# Reading a nanobody interface on an MbtH-like protein

The target is an MbtH-like domain-containing protein from Streptomyces, and the sequence shown may be just one domain of it. Its binding site spans several strands and the neighbouring loops, with a small helical contribution.

Target sequence: MKCSARLTNSFAGEWELYVVTDGTSLDWPEHSFERTAPVPTLQERADALALLGYSVADEVAWEWQEIPSGVMDRVELLASVNVQPMGGAA

The binder is a nanobody with three binding loops, CDR1 to CDR3. Residues are numbered sequentially along each chain, not by an antibody scheme.

Starting design: QVQLQESGGGLVQAGGSLRLSCAASGNAEALEYMGWYRQAPGKEREFVAAIDHKGRTEYADSVKGRFTISRDNAKNTVYLQMNSLKPEDTAVYYCASDWIRYWGQGTQVTVSS

The predicted pose of the binder on its target:
Amino acid sequence: MKCSARLTNSFAGEWELYVVTDGTSLDWPEHSFERTAPVPTLQERADALALLGYSVADEVAWEWQEIPSGVMDRVELLASVNVQPMGGAA
Amino acid sequence: QVQLQESGGGLVQAGGSLRLSCAASGNAEALEYMGWYRQAPGKEREFVAAIDHKGRTEYADSVKGRFTISRDNAKNTVYLQMNSLKPEDTAVYYCASDWIRYWGQGTQVTVSS
Repeated sequence: MKCSARLTNSFAGEWELYVVTDGTSLDWPEHSFERTAPVPTLQERADALALLGYSVADEVAWEWQEIPSGVMDRVELLASVNVQPMGGAA
Repeated sequence: QVQLQESGGGLVQAGGSLRLSCAASGNAEALEYMGWYRQAPGKEREFVAAIDHKGRTEYADSVKGRFTISRDNAKNTVYLQMNSLKPEDTAVYYCASDWIRYWGQGTQVTVSS
């Protein structure tokens, strides 16, 4: 079963990663990198996903986009990738 | 596909209030970030307010203290309460969801002096 993971620096400006699941958004697994820079590396993102019980699907790259907002002192970004539960065969 | 329908626009005198609604339908089971944007004739679309899946909010400086965004997850609906309206708030207001992937058709807000 594949889910979508999001990495963003919106709102408080610290990098956060979460996984969109089919429950309520209050139940979505999430991890804060507790920093505004630098952007988490691929390894850091993979490690955070593993802590949440997920892995990036093979051969899938993160897709990035800029999010227009009222924040004037930084660029707000969203990255997305397909992930899957670890140890769970689809 | 997510479909968004804005409502609540109209004509109001300066100093008045309106409440916009954005209802999501279709396969909208995971709406994680919803926002309001607006566009006046001859101007670029600009950010107004957003709310995320945790209930955190962000506002454009021009509307802070006057506008409030909120959401009702049971109804898959986001609201924009607009108080102390000014003629410069006149615009078509658009709802966006799944960050900026899906957009509604817009609702007109006209503030007369």

Every structure and binding outcome here comes from computation, and none has been measured. Each mutant carries one or more swaps in the binder and is compared with the best design so far.

## CDR1 beside the target's Trp28

Briefly: what is the predicted effect of A30E on binding?

Result: It improves predicted binding. In CDR1, Ala30 rests against the target's Trp28, whereas the new glutamate only grazes that ring. A charged side chain may suit this edge of the interface, but the contacts do not explain the gain. A30E is carried forward.

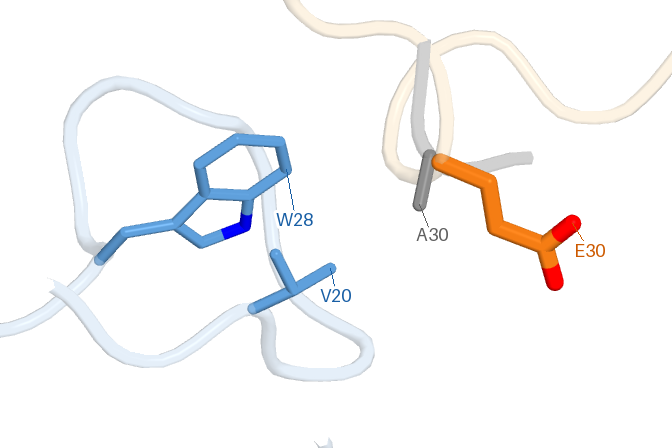
A30E near the target's Val20 and Trp28, with the old side chain gray, the new one orange and target residues blue. Dashes in these pictures mark polar contacts in a single prediction; some don't hold up in repeat predictions, and the text doesn't count them.

Imagine a mutant that differs from the best design so far only by E32D. How would its computed affinity compare?

Result: Computed affinity is roughly unchanged. Glu32 in CDR1 forms a salt bridge with the target's Arg6, hydrogen-bonds to Tyr18 and packs against both of them and Trp28. The shorter aspartate keeps all of this except the packing on Arg6, which suggests that either acid can serve. Elsewhere, binder Glu29 gains a salt bridge to Arg6, while binder Glu58 loses its bonds to the target's Phe11 backbone and Arg74. The swap is not kept.

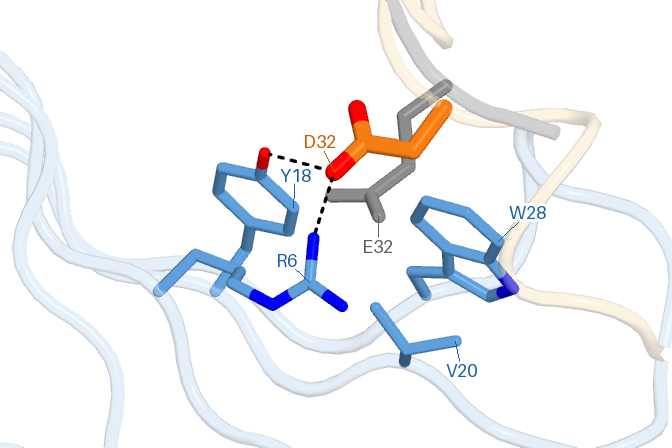
E32D among the target's Arg6, Tyr18, Val20 and Trp28.

## Around the target's Phe11 and Arg6

Which direction does predicted affinity move with R56S?

Result: Sharply downward, in the prediction. Arg56 in CDR2 lies against the target's Phe11 and forms a salt bridge with its Glu16. Serine still touches Phe11 but has neither the charge nor the reach for that bridge, a likely cause of the drop. Binder Glu58 also loses its bonds to Phe11 and Arg74, though that happened with E32D at no apparent cost. Arg56 stays.

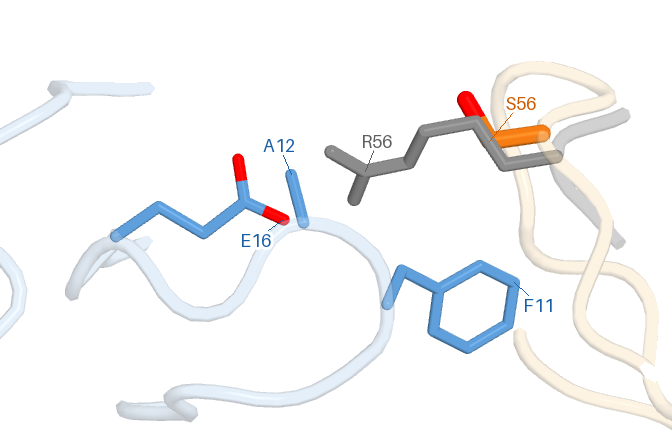
R56S beside the target's Phe11, Ala12 and Glu16.

True or false: R56V would boost the modelled affinity.

Result: False; modelled affinity falls steeply. Valine offers the target's Phe11 a hydrophobic partner, but the Glu16 salt bridge is again missing, and binder Glu58 loses the same bonds. Binder Asp52 now also sits close to Glu16, like charge against like. With a polar and a nonpolar replacement both faring badly, arginine's positive charge seems to be what counts, and it is retained.

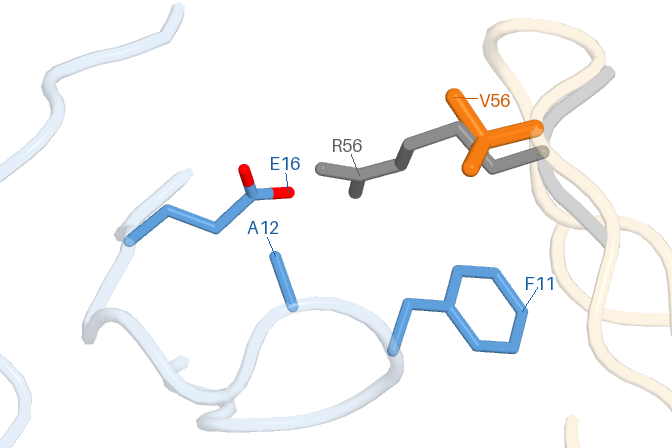
R56V beside the target's Phe11, Ala12 and Glu16.

What does E32T do to the predicted strength of the complex?

Result: It greatly weakens the predicted complex, and no reliable binding arrangement emerges. Threonine is short, branched and neutral, so it cannot replace the salt bridge from Glu32 to the target's Arg6. Since aspartate is tolerated, the position probably needs a carboxylate to engage Arg6 and Tyr18. The mutant is dropped.

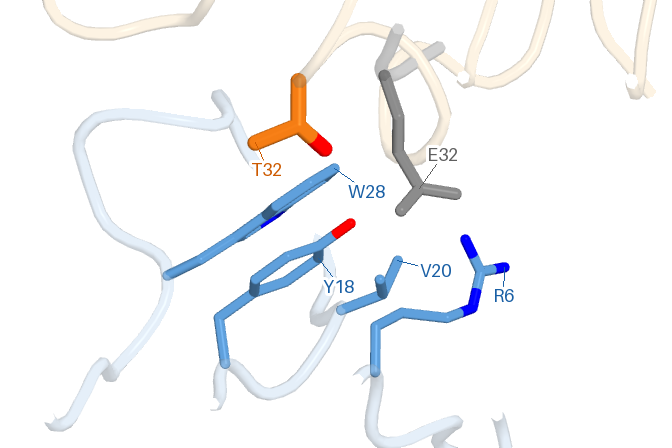
E32T with the target's Arg6, Tyr18, Val20 and Trp28.

Are A50L, E58N and W99Y together tolerated without loss of predicted affinity?

Result: No, much of the predicted affinity is lost, and the binder's placement becomes uncertain. In CDR2, Ala50 just brushes the target's Phe11, while Glu58 bonds to the Phe11 backbone and Arg74. In CDR3, Trp99 covers the target's Thr8, Ser10, Ile67 and Leu78 and hydrogen-bonds to Tyr18. The mutant adds bulk at 50, removes a charge at 58 and shrinks the ring at 99. Any of these could be responsible, and none is kept.

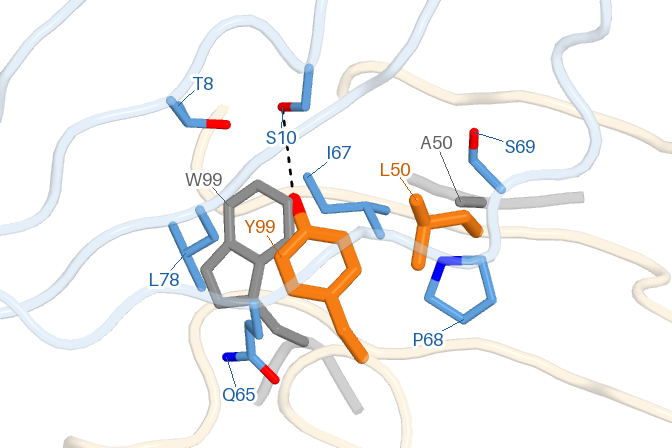
W99Y and A50L with the target's Thr8, Ser10, Gln65, Ile67, Pro68, Ser69 and Leu78.

Briefly: what does the prediction say about E58A and binding?

Result: It impairs predicted binding. Alanine still contacts the target's Phe11, but gives up the backbone hydrogen bond and the Arg74 salt bridge. Framework residue Phe47 also slips off the target's Gly70. Removing a negative charge near the target's Glu76 evidently does not compensate. Glutamate's bonds come and go in other mutants, so its length and packing may matter too. Glu58 stays.

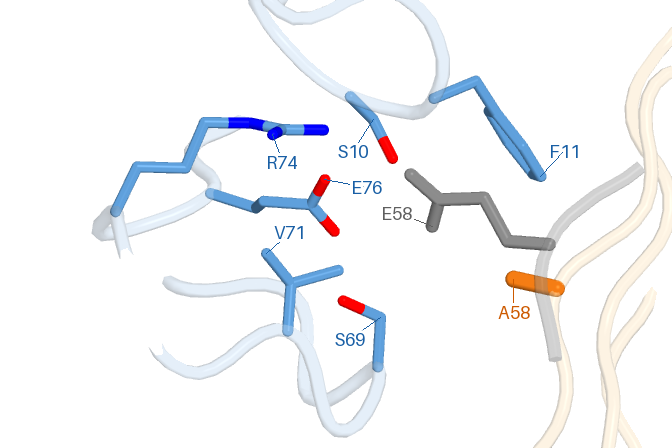
E58A near the target's Phe11, Val71, Arg74 and Glu76.

## CDR3 and its neighbouring loops

Imagine the best design so far with both E32D and I100L. How would its expected affinity compare?

Result: Expected affinity is higher. Asp32 keeps the bonds to the target's Arg6 and Tyr18. In CDR3, Ile100 contacts the target's Ile67 and Pro68, while leucine contacts only Ile67. Because E32D alone is neutral, the gain points to I100L, by itself or in partnership with it. Leucine's different branching may fit better, though the contacts do not show why, and binder Glu58 even loses its two polar bonds. Both swaps are carried forward.

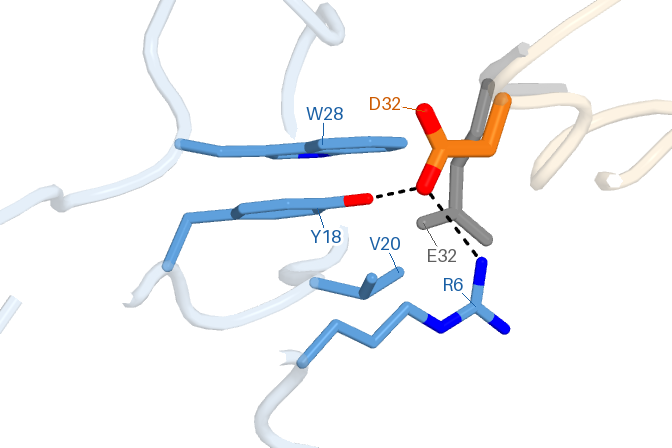
E32D in the double mutant, with the target's Arg6, Tyr18, Val20 and Trp28.

Which direction does computed affinity move with D32E, D52N and L100Y together?

Result: Far downward, as computed. The restored Glu32 makes its earlier contacts, Asn52 in CDR2 lies on the target's Phe11 as aspartate does, and Tyr100 reaches the target's Ile67 and Pro68. Binder Arg56 and Glu58 each gain a polar bond. However, binder Phe47 loses the target's Pro68 and Gly70, and binder Asp98 loses its salt bridge to Arg6. The bulky tyrosine or the missing charge at 52 may shift the binder, but the effects cannot be separated. All three swaps are discarded.

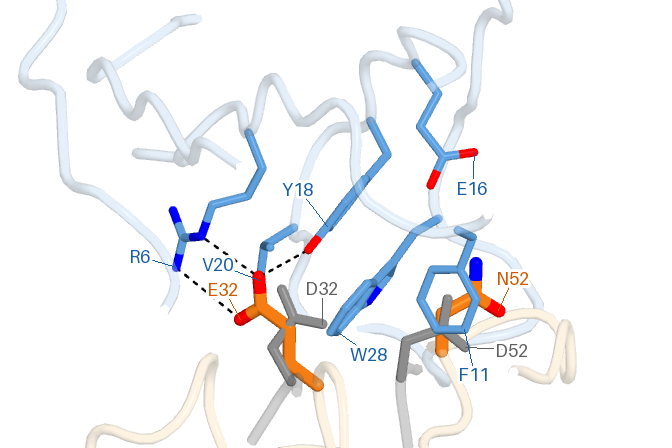
D32E and D52N with the target's Arg6, Phe11, Glu16, Tyr18 and Trp28.

True or false: L31V, A50V and E58L together would raise predicted affinity.

Result: False; predicted affinity drops heavily, with no dependable model of the complex. Before the swaps, Leu31 in CDR1 skims the target's Trp28, Ala50 sits against Phe11, and Glu58 packs on Phe11 and Val71. Valine may crowd position 50, and leucine removes the polar tip at 58, but no single swap can be blamed. None is kept.

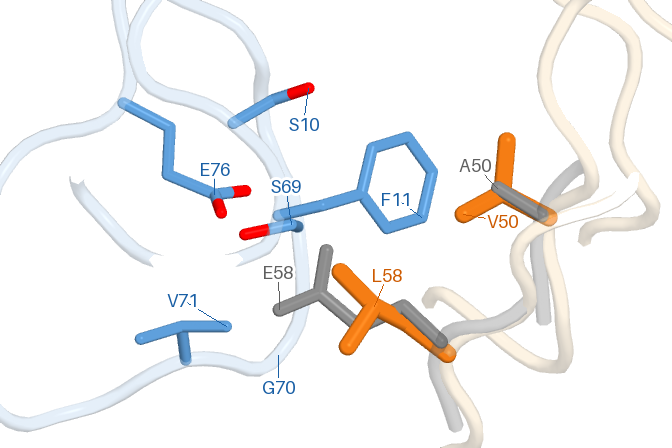
E58L and A50V near the target's Phe11, Ser69, Gly70, Val71 and Glu76.

What do Y33D, R56F and L100P together do to the modelled strength of the complex?

Result: They weaken the modelled complex severely, leaving no trustworthy pose. Y33D removes a CDR1 ring that lies against the target's Phe11 and Ile67. R56F removes the charge that pairs with Glu16, and L100P puts a backbone-constraining proline at the Ile67 contact. Earlier mutants make the loss of Arg56 a suspect, though all three could contribute. The mutant is set aside.

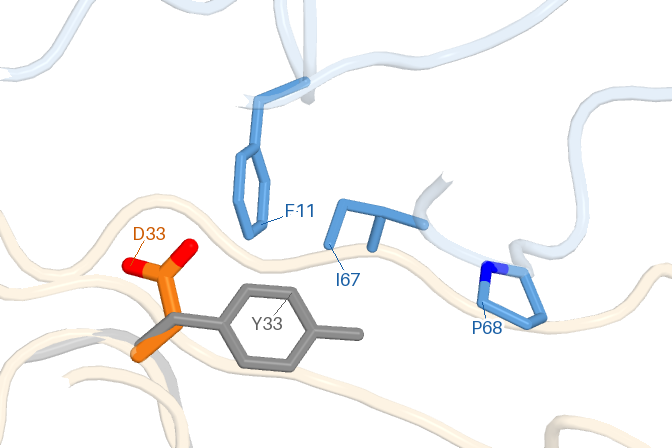
Y33D laid onto the earlier design's pose, with the target's Phe11, Ile67 and Pro68.

## CDR2 and the rim of the interface

Is H53W tolerated without loss of computed affinity?

Result: No, the computed loss is large. His53 in CDR2 nestles against the target's Tyr18, Ser25 and Trp28, and makes a backbone hydrogen bond to Ser25. Tryptophan keeps that bond and both aromatic contacts, and adds a hydrogen bond to the target's Glu30, but no longer packs on Ser25. The larger ring may fit this spot poorly, although the contacts hardly explain so big a drop. His53 stays.

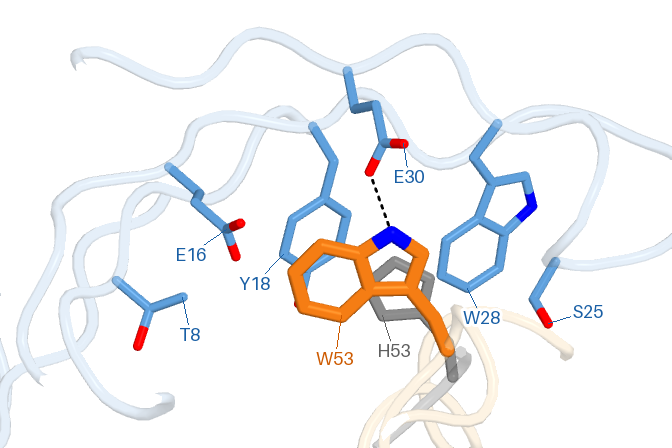
H53W among the target's Tyr18, Ser25, Trp28 and Glu30.

Briefly: how does I51M affect predicted binding?

Result: It has no notable predicted effect. Isoleucine and methionine at this CDR2 position both make only glancing contact with the target's Phe11, so exchanging one hydrophobic side chain for the other probably matters little. The best design so far is unchanged.

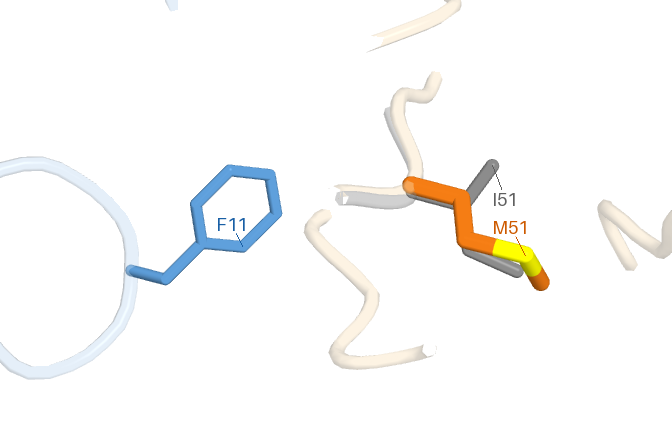
I51M near the target's Phe11.

Imagine a mutant that differs only by A50N. How would its modelled affinity compare?

Result: Modelled affinity is lower. Ala50 packs against the target's Phe11, whereas asparagine leaves that ring and just brushes Ser69. Binder Leu100 shifts from the target's Ile67 to Pro68, and binder Phe47 loses Pro68. New polar bonds from binder Glu58 and Trp99 do not make up for this. A small side chain seems to suit position 50, consistent with the mutants carrying leucine or valine there. Ala50 stays.

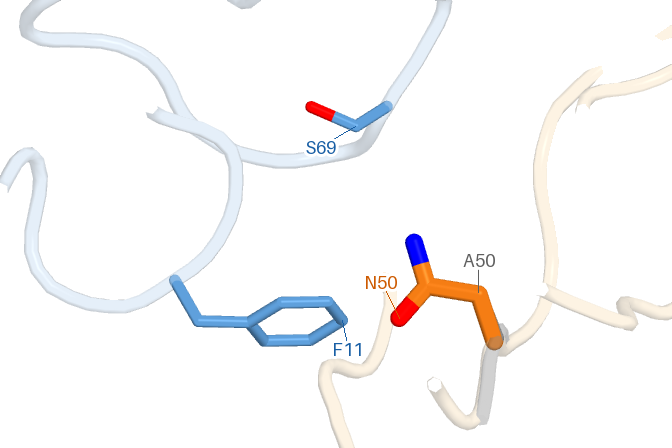
A50N with the target's Phe11 and Ser69.

Which direction does predicted affinity move with L31N, I51M and Y59R together?

Result: Upward, in the prediction. Asn31 lightly touches the target's Ser25 as well as Trp28, and Met51 still grazes Phe11. In CDR2, Tyr59 skims the target's Gly70, while arginine finds no lasting partner. Elsewhere, binder Glu58 regains its bonds to Phe11 and Arg74, and binder Trp99 adds contact with Phe11. Binder Tyr37 and Lys54 lose bonds to the target's Pro68 backbone and Glu16, respectively. I51M alone is neutral, so the gain probably involves one or both polar swaps, perhaps indirectly. All three are carried forward.

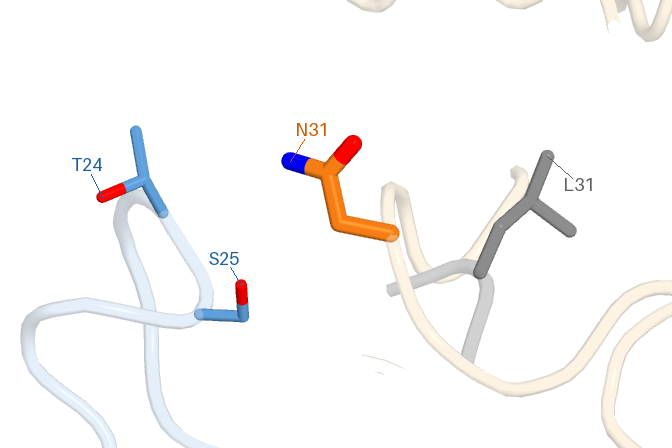
L31N near the target's Thr24 and Ser25, with the old binder laid onto the new pose.

True or false: E30T would boost the expected affinity.

Result: False; expected affinity stays level. Binder Glu30 only grazes the target's Trp28, and threonine makes no consistent contact, while binder Asn31 settles against that ring. A negative charge at position 30 therefore seems unnecessary. The swap is not kept.

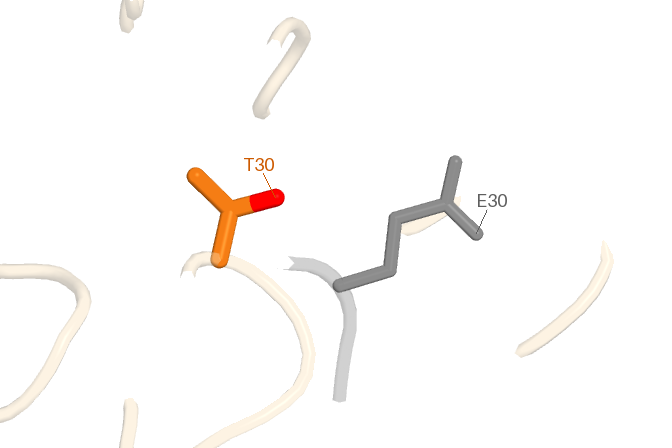
E30T, with no target residue close enough to be drawn.

## The interface as a whole

The best design overall carries A30E, L31N, E32D, I51M, Y59R and I100L. It is predicted to bind far better than the starting design, and its modelled interface is a confident one.

Final design: QVQLQESGGGLVQAGGSLRLSCAASGNAEENDYMGWYRQAPGKEREFVAAMDHKGRTERADSVKGRFTISRDNAKNTVYLQMNSLKPEDTAVYYCASDWLRYWGQGTQVTVSS

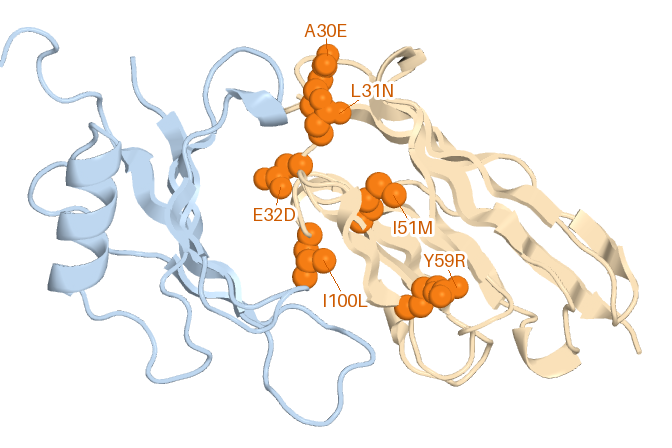
The whole final complex, with the target pale blue, the binder pale orange and side chains that differ from the start as orange spheres.

The predictions favor two charged anchors on the binder: an acid at 32, either aspartate or glutamate, for the target's Arg6 and Tyr18, and arginine at 56 for Glu16. They also prefer histidine to tryptophan at binder position 53, beside the target's Ser25 and Trp28. Near the target's Phe11, they favor a small alanine at 50 and glutamate at 58. Leucine at 100, against the target's Ile67, is favored in company with Asp32.

Binder Tyr33, Asp52 and Trp99 also surround Phe11, with Trp99 spreading onto Ile67 and Leu78. Framework Tyr37 and Phe47 hold the target's Pro68 loop, while binder Lys54 and Asp98 pair with the target's Glu30 and Arg6. None of these is changed alone, so their importance is inferred mainly from the modelled structure.

The predicted room for variation lies at the rim, where binder positions 30, 31 and 59 accept polar side chains and 51 accepts methionine. The predictions weigh against neutralizing 32 or 56, enlarging 50 or 53, and trimming 58 to alanine.